Interviewer: The target is a macro domain-containing protein from Mycobacteriaceae: MSFTIETGDLFAHPSEALAHGVNCIGVAGAGVAAIMKQRHPNAIHQYEVLARRGDLPVGGAMICPQGPGDMTIIHCASQYEPGPDARPEWLRSSLTVGLELAVAHGIASVALPLIGGGIGGLDPKEAEQIIREVAESSSVAVTLVLLG

The starting minibinder is: MSKKAKKILKEFKEYLKKHGLTKKALIYFPMIYEALDEDNLEEARRLIKKELKFVEEFFKVSQ

A model of the two together, with the target as the first chain:
């Protein structure tokens, strides 16, 4: 039930899992998703398998455990198409589902960027407020990591 | 994907939809797809069983 905001490197954060926003088309070509593909290619491959077949619905999420010692990745479908297609209701739903999956998987801490507030096109203050509300309703310790 | 693999996939997806799990029970789904694409039906069924066991444990879905 904690929510904190930090500046720094999302991919170096000591949380048990990283969450980020994705589209439903299965394209990880820009922003955080492109970096995620470079750093955690197996997790992005799993997302691509499901999204490209139409089985990651908007507002949903998927969790990708990577094995002992590896970072667990949570893909939150906060938008349908690539680009500025994020919507507040999809951010709220996808992060809610993502954190429920984290709890079910025994994950106690999650770090995330400002999902929906960059390429996705949401007002950053609105995106932060939605993330705060969802995080405060969850038992997972959530850290919002902003660019340093 | 073979006709047998497509039937298995359809039944799995119908189960997920029936129980409201299309947005949140995706842990093994990509691997199930890969197994079915390779026509490895035994592995696909094994993974489906793992997914359903997890779902039953954490979301109280009846069998």
């Amino acid at each position: 039930m904690s929510f904190t905001i930090e500046t720094g490197d999302l991919f170096a954060h000591p949380s048990e899992a990283l969450a980020h926003g994705v589209n439903c088309i299965g394209v990880a070509g820009a922003g955080v998703a492109a970096i995620m593909k470079q750093r955690h290619p197996n997790a992005i491959h799993q997302y691509e398998v499901l999204a490209r077949r139409g089985d990651l619905p908007v507002g949903g999420a998927m969790i990708c455990p990577q094995g002992p010692g590896d970072m667990t990745i949570i893909h939150c479908a906060s938008q349908y198409e690539p680009g500025p297609d994020a919507r507040p209701e999809w951010l709220r739903s996808s992060l809610t589902v993502g954190l429920e999956l984290a709890v079910a998987h025994g994950i106690a801490s999650v770090a995330l960027p400002l999902i929906g507030g960059g390429i996705g096109g949401l007002d950053p203050k609105e995106a932060e407020q939605i993330i705060r509300e969802v995080a405060e309703s969850s038992s997972v310790a959530v850290t919002l990591v902003l660019l340093g | 994907m073979s006709k047998k693999a497509k039937k298995i996939l359809k039944e799995f997806k119908e189960y997920l939809k029936k129980h409201g799990l299309t947005k949140k029970a995706l842990i093994y789904f990509p691997m199930i797809y890969e197994a079915l694409d390779e026509d490895n039906l035994e592995e696909a069924r094994r993974l489906i069983k793992k997914e359903l066991k997890f779902v039953e444990e954490f979301f109280k879905v009846s069998q």

Designer: Every structure and binding outcome here comes from computer prediction, with nothing measured.

Interviewer: Take F to Y at position 54, in the binder's third helix, where F54 rests against target A104. Which binds more tightly, this variant or the start?

Designer: The start is predicted to, so it remains the incumbent, our best so far. The variant has no reliable placement on the target. Perhaps the added hydroxyl suits that nonpolar contact poorly.

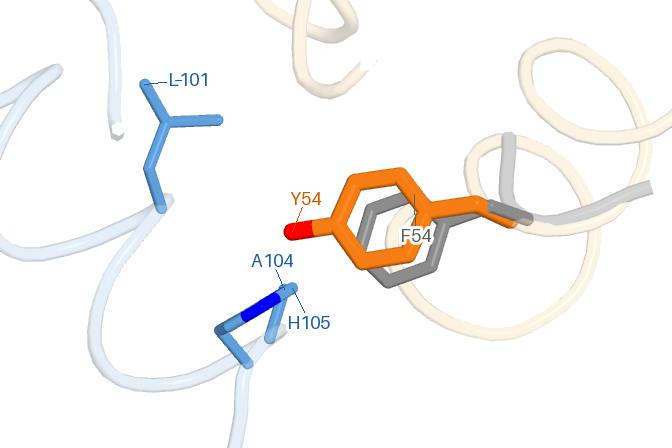
F to Y at position 54, overlaid on the earlier pose, with the old side chain gray, the new one orange and target L101, A104 and H105 blue. Only one of the repeated predictions is pictured each time, with dashes for its possible hydrogen bonds; a bond that most other predictions lack is treated as absent in the text.

Interviewer: K24, on the binder's strand, forms a salt bridge with target E100 and touches target L101. What happens with K to Y at position 24?

Designer: Predicted binding weakens, and no clear pose emerges. Losing the charge pair may be costly in this design.

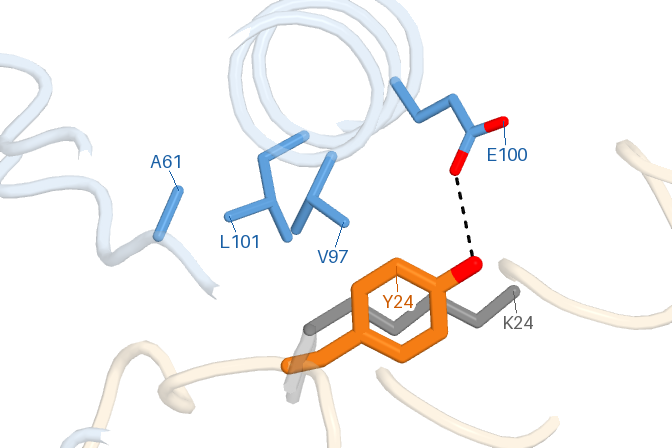
K to Y at position 24, with target V97, E100 and L101.

Interviewer: Now combine K to E at position 7, K to L at position 23 and Y to L at position 33. Binder K7 has no steady contact, loop residue K23 meets target G60 and A61, and Y33 meets target V49, L50, R53 and D55. Does this reduce affinity?

Designer: Yes, computed affinity falls, and the placement is uncertain. Leucine cannot keep tyrosine's hydrogen bond to target D55, but any of the changes could be responsible.

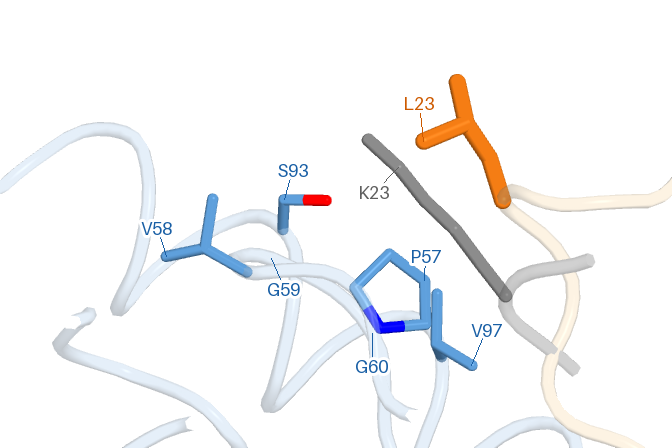
K to L at position 23, with target G59, G60 and S93.

Interviewer: E57, in the binder's third helix, has no steady target partner. Any penalty from E to K at position 57?

Designer: Yes, a predicted penalty, with no dependable pose. The contacts don't explain it.

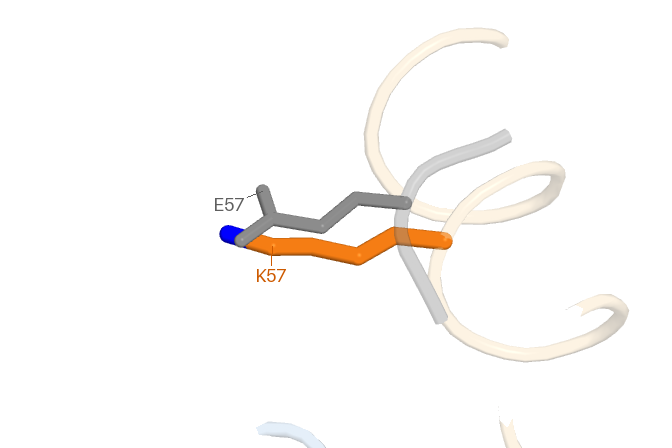
E to K at position 57, with no target residue close enough to draw.

Interviewer: Consider E to L at position 34 with F to W at position 54. Binder E34 hydrogen-bonds to target H45, and F54 touches target A104. Does variant or incumbent bind more tightly?

Designer: The incumbent is expected to, and the variant's placement is unresolved. The lost hydrogen bond or tryptophan's bulk could be the cause.

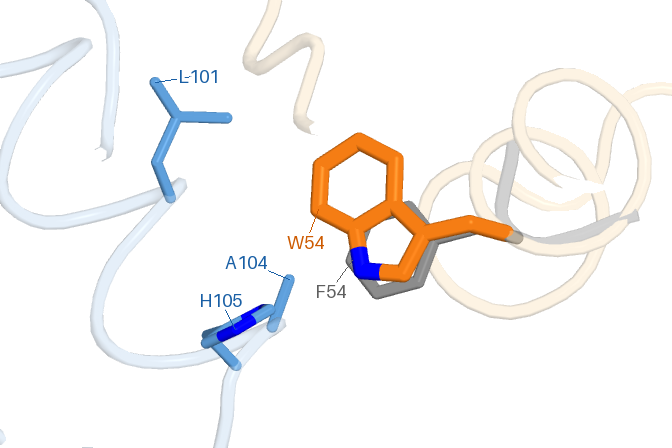
F to W at position 54, overlaid on the earlier pose beside target L101, A104 and H105.

Interviewer: The binder's strand residue L26 makes no steady contact. What happens if we go with L to R at position 26?

Designer: Modelled binding gets weaker, with no settled pose. A long, charged side chain may be hard to accommodate there.

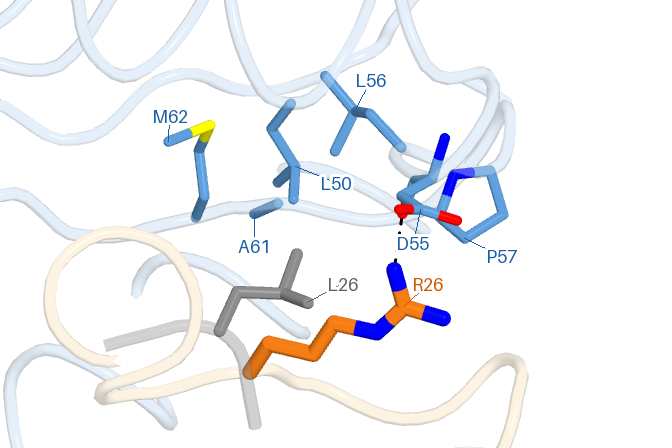
L to R at position 26, with target L50, D55 and M62.

Interviewer: Try L to M at position 26, P to V at position 30 and F to M at position 58. Binder L26 lacks a partner, P30 sits against target Q46 and V49, and F58 against target A104. Does affinity drop?

Designer: Yes, it is predicted to. Without a trustworthy pose, I can't divide the blame among them.

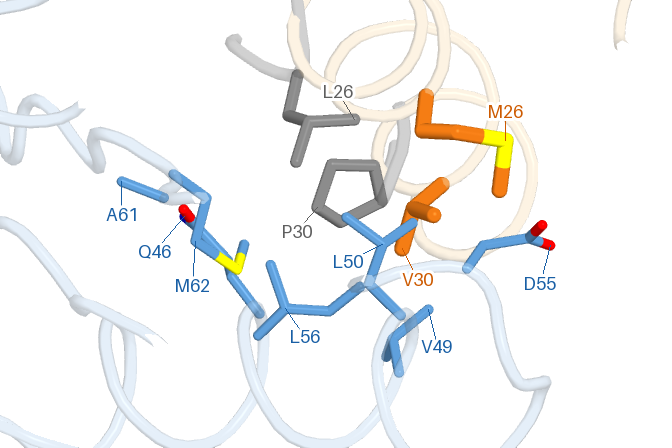
P to V at position 30 and L to M at position 26, overlaid on the earlier pose near target Q46, V49 and M62.

Interviewer: K13, in the binder's first helix, pairs with target D55, while P30, in its second, touches target Q46 and V49. Any penalty from K to H at position 13 plus P to I at position 30?

Designer: Yes, a computed penalty, and the docking is unclear. Histidine is mostly uncharged, so a weaker pairing with target D55 may contribute.

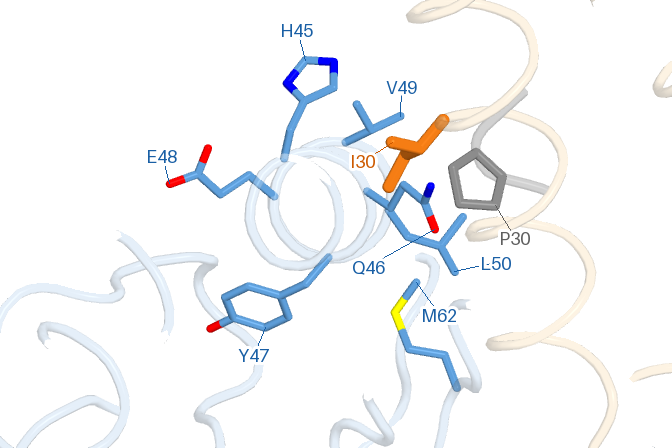
P to I at position 30, overlaid on the earlier pose near target Q46 and V49.

Interviewer: Next come K to R at position 13, K to L at position 23 and F to W at position 58. The old residues meet target D55, target G60 and A61, and target A104, respectively. Which holds tighter, variant or incumbent?

Designer: The incumbent, by prediction. The variant has no convincing placement. Arginine keeps the positive charge, which might point to the other changes, but none is isolated.

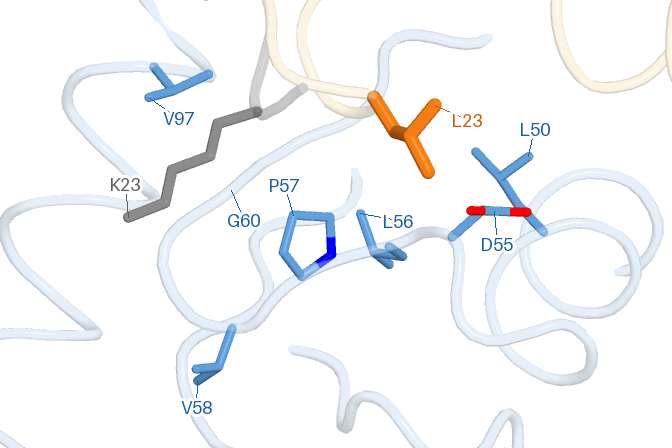
K to L at position 23, overlaid on the earlier pose near target P57, V58 and G60.

Interviewer: What happens with L to Y at position 26 and D to R at position 37? Binder L26 has no steady contact, and D37 forms a salt bridge with target R53.

Designer: Binding is expected to weaken, and the pose is in doubt. Two facing arginines could repel, though the bulky tyrosine might also interfere.

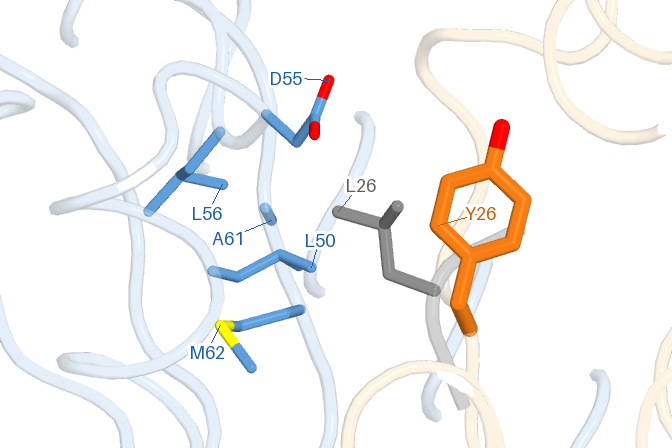
L to Y at position 26, overlaid on the earlier pose near target L50, A61 and M62.

Interviewer: Take K to L at position 23, M to Y at position 31 and F to M at position 59. Binder K23 meets target G60 and A61, M31 grazes target Q46, and F59 touches target A104. Is affinity reduced?

Designer: Yes, modelled affinity decreases. No reliable pose emerges to show why.

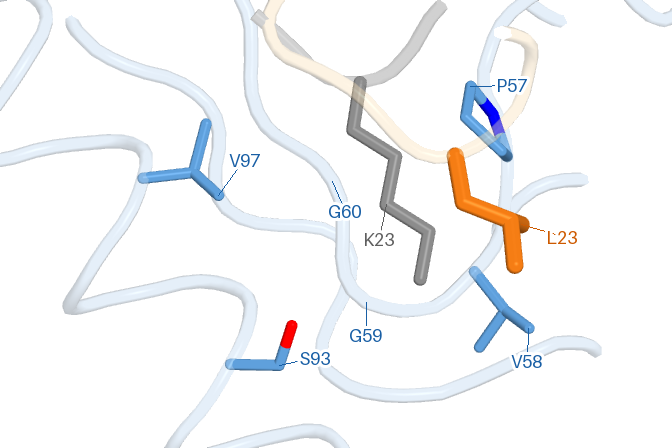
K to L at position 23, with target G59, G60 and V97.

Interviewer: Any penalty from L to S at position 26 with F to A at position 58? Binder L26 has no steady partner, and F58 leans on target A104.

Designer: None; it's a large predicted bonus, and this becomes the incumbent. Binder S26 brushes target M62 and I63, and A58 meets target L101. Binder A25 gains a backbone hydrogen bond with target I63, and I27 moves from target H105 to Q46 and C64, although K24 loses its salt bridge. Smaller side chains plausibly let the binder's strand settle against the target's, but neither change can take sole credit.

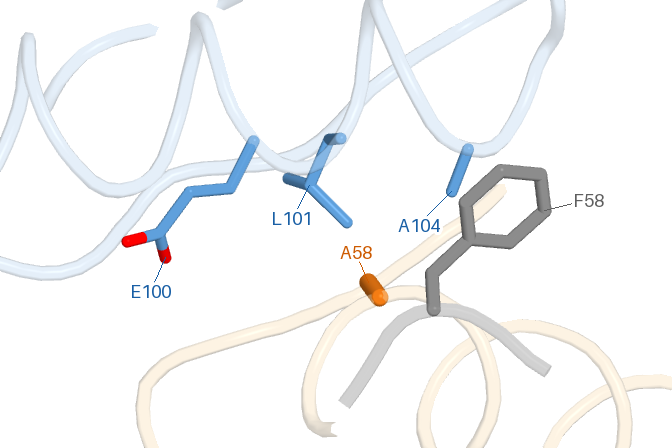
F to A at position 58, with the old binder overlaid on the new pose near target E100, L101 and A104.

Interviewer: In that incumbent, K24 rests on target L101. Compare K to E at position 24: which binds more tightly?

Designer: The incumbent, by a wide predicted margin. The variant loses any clear placement. Glutamate may be repelled by nearby target E100.

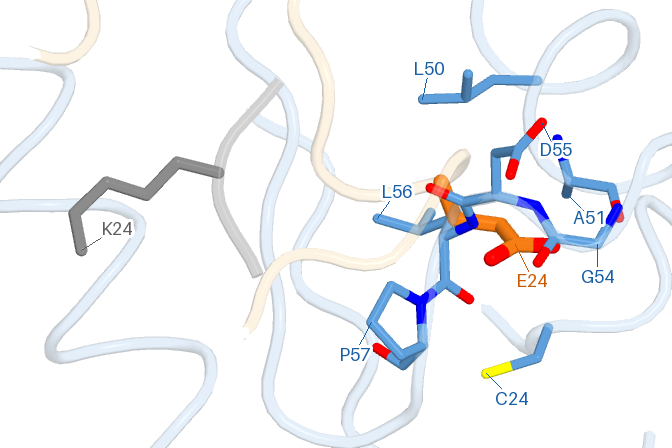
K to E at position 24, overlaid on the earlier pose, with target L50, D55 and P57.

Interviewer: I27, in the binder's second helix, touches target Q46, C64 and P65 and shares a backbone hydrogen bond with target I63. What happens with I to Y at position 27?

Designer: Predicted binding improves, so the change carries forward. Y27 keeps those contacts except target Q46. Binder K24 shifts from target L101 to V97, and E57 replaces V61 against target A104. The flat ring may fit better against target P65, though the contacts alone don't establish that.

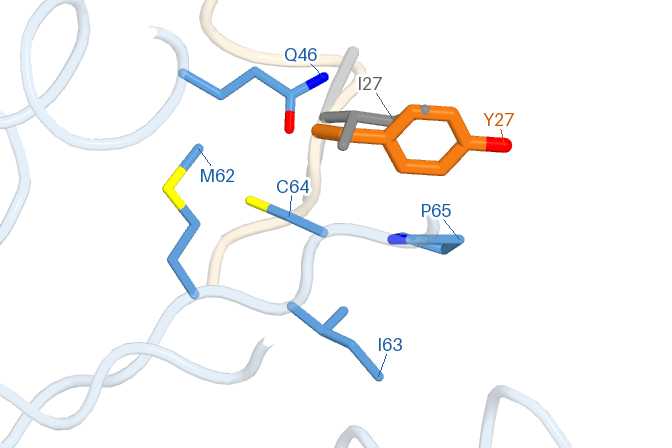
I to Y at position 27, with target I63, C64 and P65.

Interviewer: Now T to H at position 22, A to L at position 25 and S to M at position 26. Binder T22 grazes target D55 and P57, and S26 grazes target M62 and I63. Binder A25 touches target M62 and bonds to the backbone of target A61 and I63. Does affinity fall?

Designer: Yes, computed affinity falls sharply. H22 stays peripheral, L25 adds target L50 and L56, and M26 reaches target L101 and H105. But binder Y27, F54 and E57 lose target C64, I63 and A104, respectively. Extra bulk on the strand may lever neighbouring parts of the interface away.

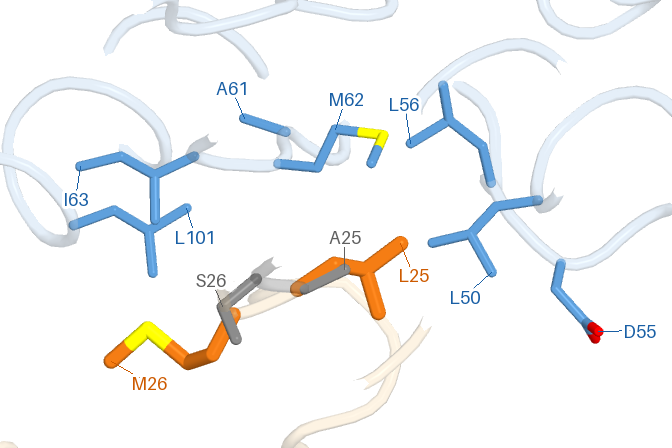
A to L at position 25 and S to M at position 26, with target L50, M62 and L101.

Interviewer: Any penalty from K to Y at position 24, F to I at position 54 and E to K at position 57? Binder K24 touches target V97, F54 lies against target I63, L101, A104 and H105, and E57 touches target A104.

Designer: None; the prediction is a bonus, giving a new incumbent. Y24 spreads over target V97, E100 and L101 and hydrogen-bonds to that glutamate. I54 makes only light contact, while K57 adds a hydrogen bond to the backbone of target A104, and binder K23 gains one to target S93. Y24 and K57 were each unfavorable alone in the starting design, so their value may depend on the shifted interface or the accompanying changes.

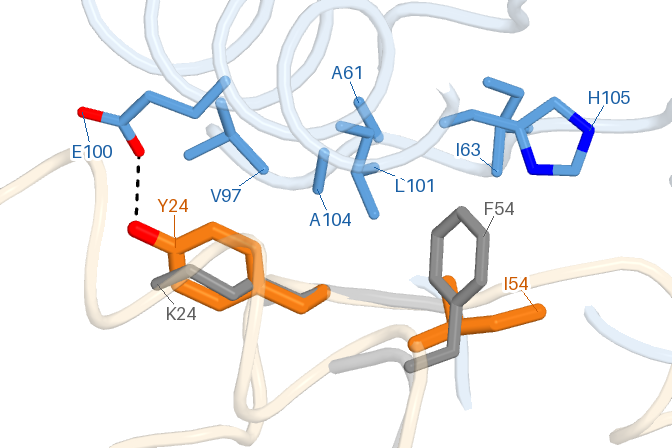
K to Y at position 24 and F to I at position 54, with target V97, E100, L101 and A104.

Interviewer: Consider Y to Q at position 27, Y to L at position 33 and L to I at position 52. Binder Y27 meets target I63, C64 and P65, Y33 rests on target R53 and hydrogen-bonds to target D55, and L52 has no steady contact. Is variant or incumbent tighter?

Designer: Neither; they look equivalent in the predictions, so the incumbent stays. Q27 keeps target P65 and the backbone bond to target I63, and L33 still touches target R53. The lost contacts with target C64 and D55 seem dispensable in this combination.

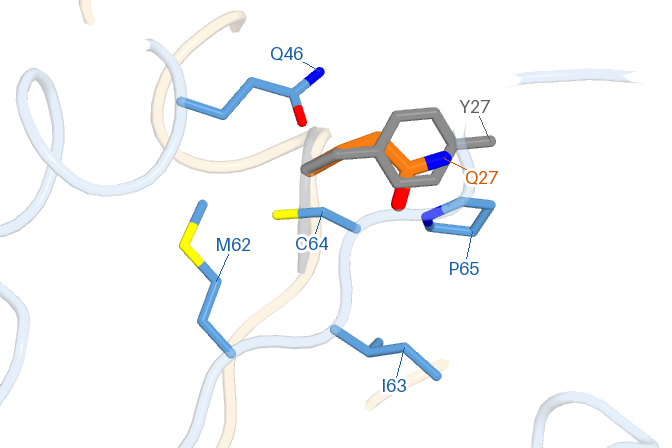
Y to Q at position 27, with target I63, C64 and P65.

Interviewer: What happens with Y to F at position 27 and V to A at position 61? Binder Y27 meets target I63, C64 and P65, and V61 touches target E100 and V103.

Designer: Nothing really; modelled binding is roughly unchanged, and the incumbent stands. F27 keeps the same partners, suggesting the hydroxyl is unnecessary. Binder A61 loses contact and K23 loses its bond to target S93, while binder S62 picks up target E100, perhaps compensating.

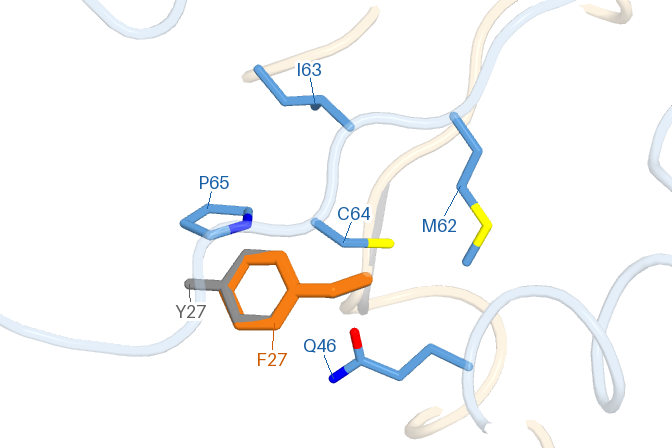
Y to F at position 27, with target I63, C64 and P65.

Interviewer: Binder D37 forms a salt bridge with target R53. Does D to S at position 37 reduce affinity?

Designer: No, predicted affinity seems steady, and the incumbent is kept. S37 has no steady target contact, so the bridge appears to add little, as is common when water competes for surface charges.

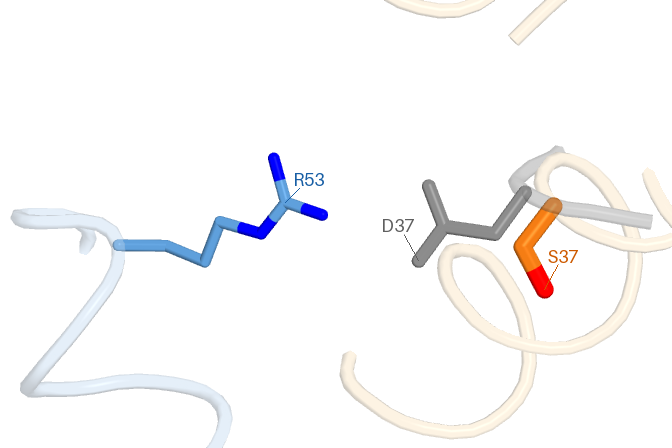
D to S at position 37, with target R53.

Interviewer: Which design comes out best overall?

Designer: The one carrying Y24, S26, Y27, I54, K57 and A58, which is predicted to bind far better than the start and has a confidently modelled interface: MSKKAKKILKEFKEYLKKHGLTKYASYYFPMIYEALDEDNLEEARRLIKKELKIVEKAFKVSQ

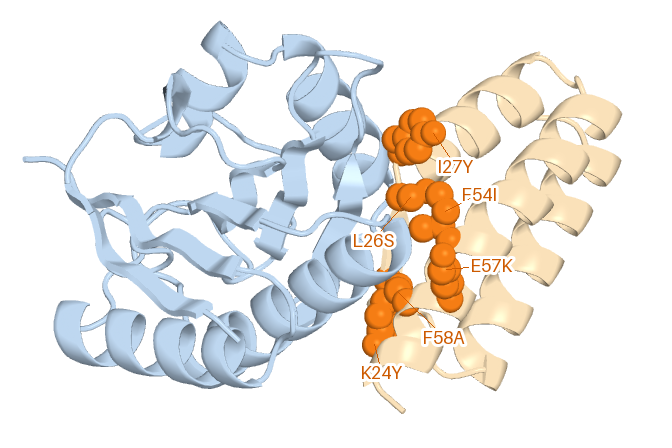
The whole final complex, with the target pale blue, the binder pale orange and side chains that differ from the start as orange spheres.

Interviewer: So what does this target want from a binder?

Designer: The predictions favor backbone pairing between binder positions 23, 25 and 27 and the target strand at A61 and I63. That goes with small side chains at binder positions 25, 26 and 58, although the last two shrank together. At position 27, an aromatic ring suits target C64 and P65, with glutamine also tolerated in one combination. In that setting, tyrosine at 24 suits the target helix at V97, E100 and L101, alongside isoleucine at 54 and lysine at 57 near target A104.

On the other flank, the binder's nonpolar F29 and P30 cover target L50 and V49, and K13 pairs with target D55, though none is varied alone. Binder positions 33, 37 and 61 look more forgiving. The predictions argue against a negative charge at position 24, and against crowding the strand with larger side chains, even when they add contacts of their own.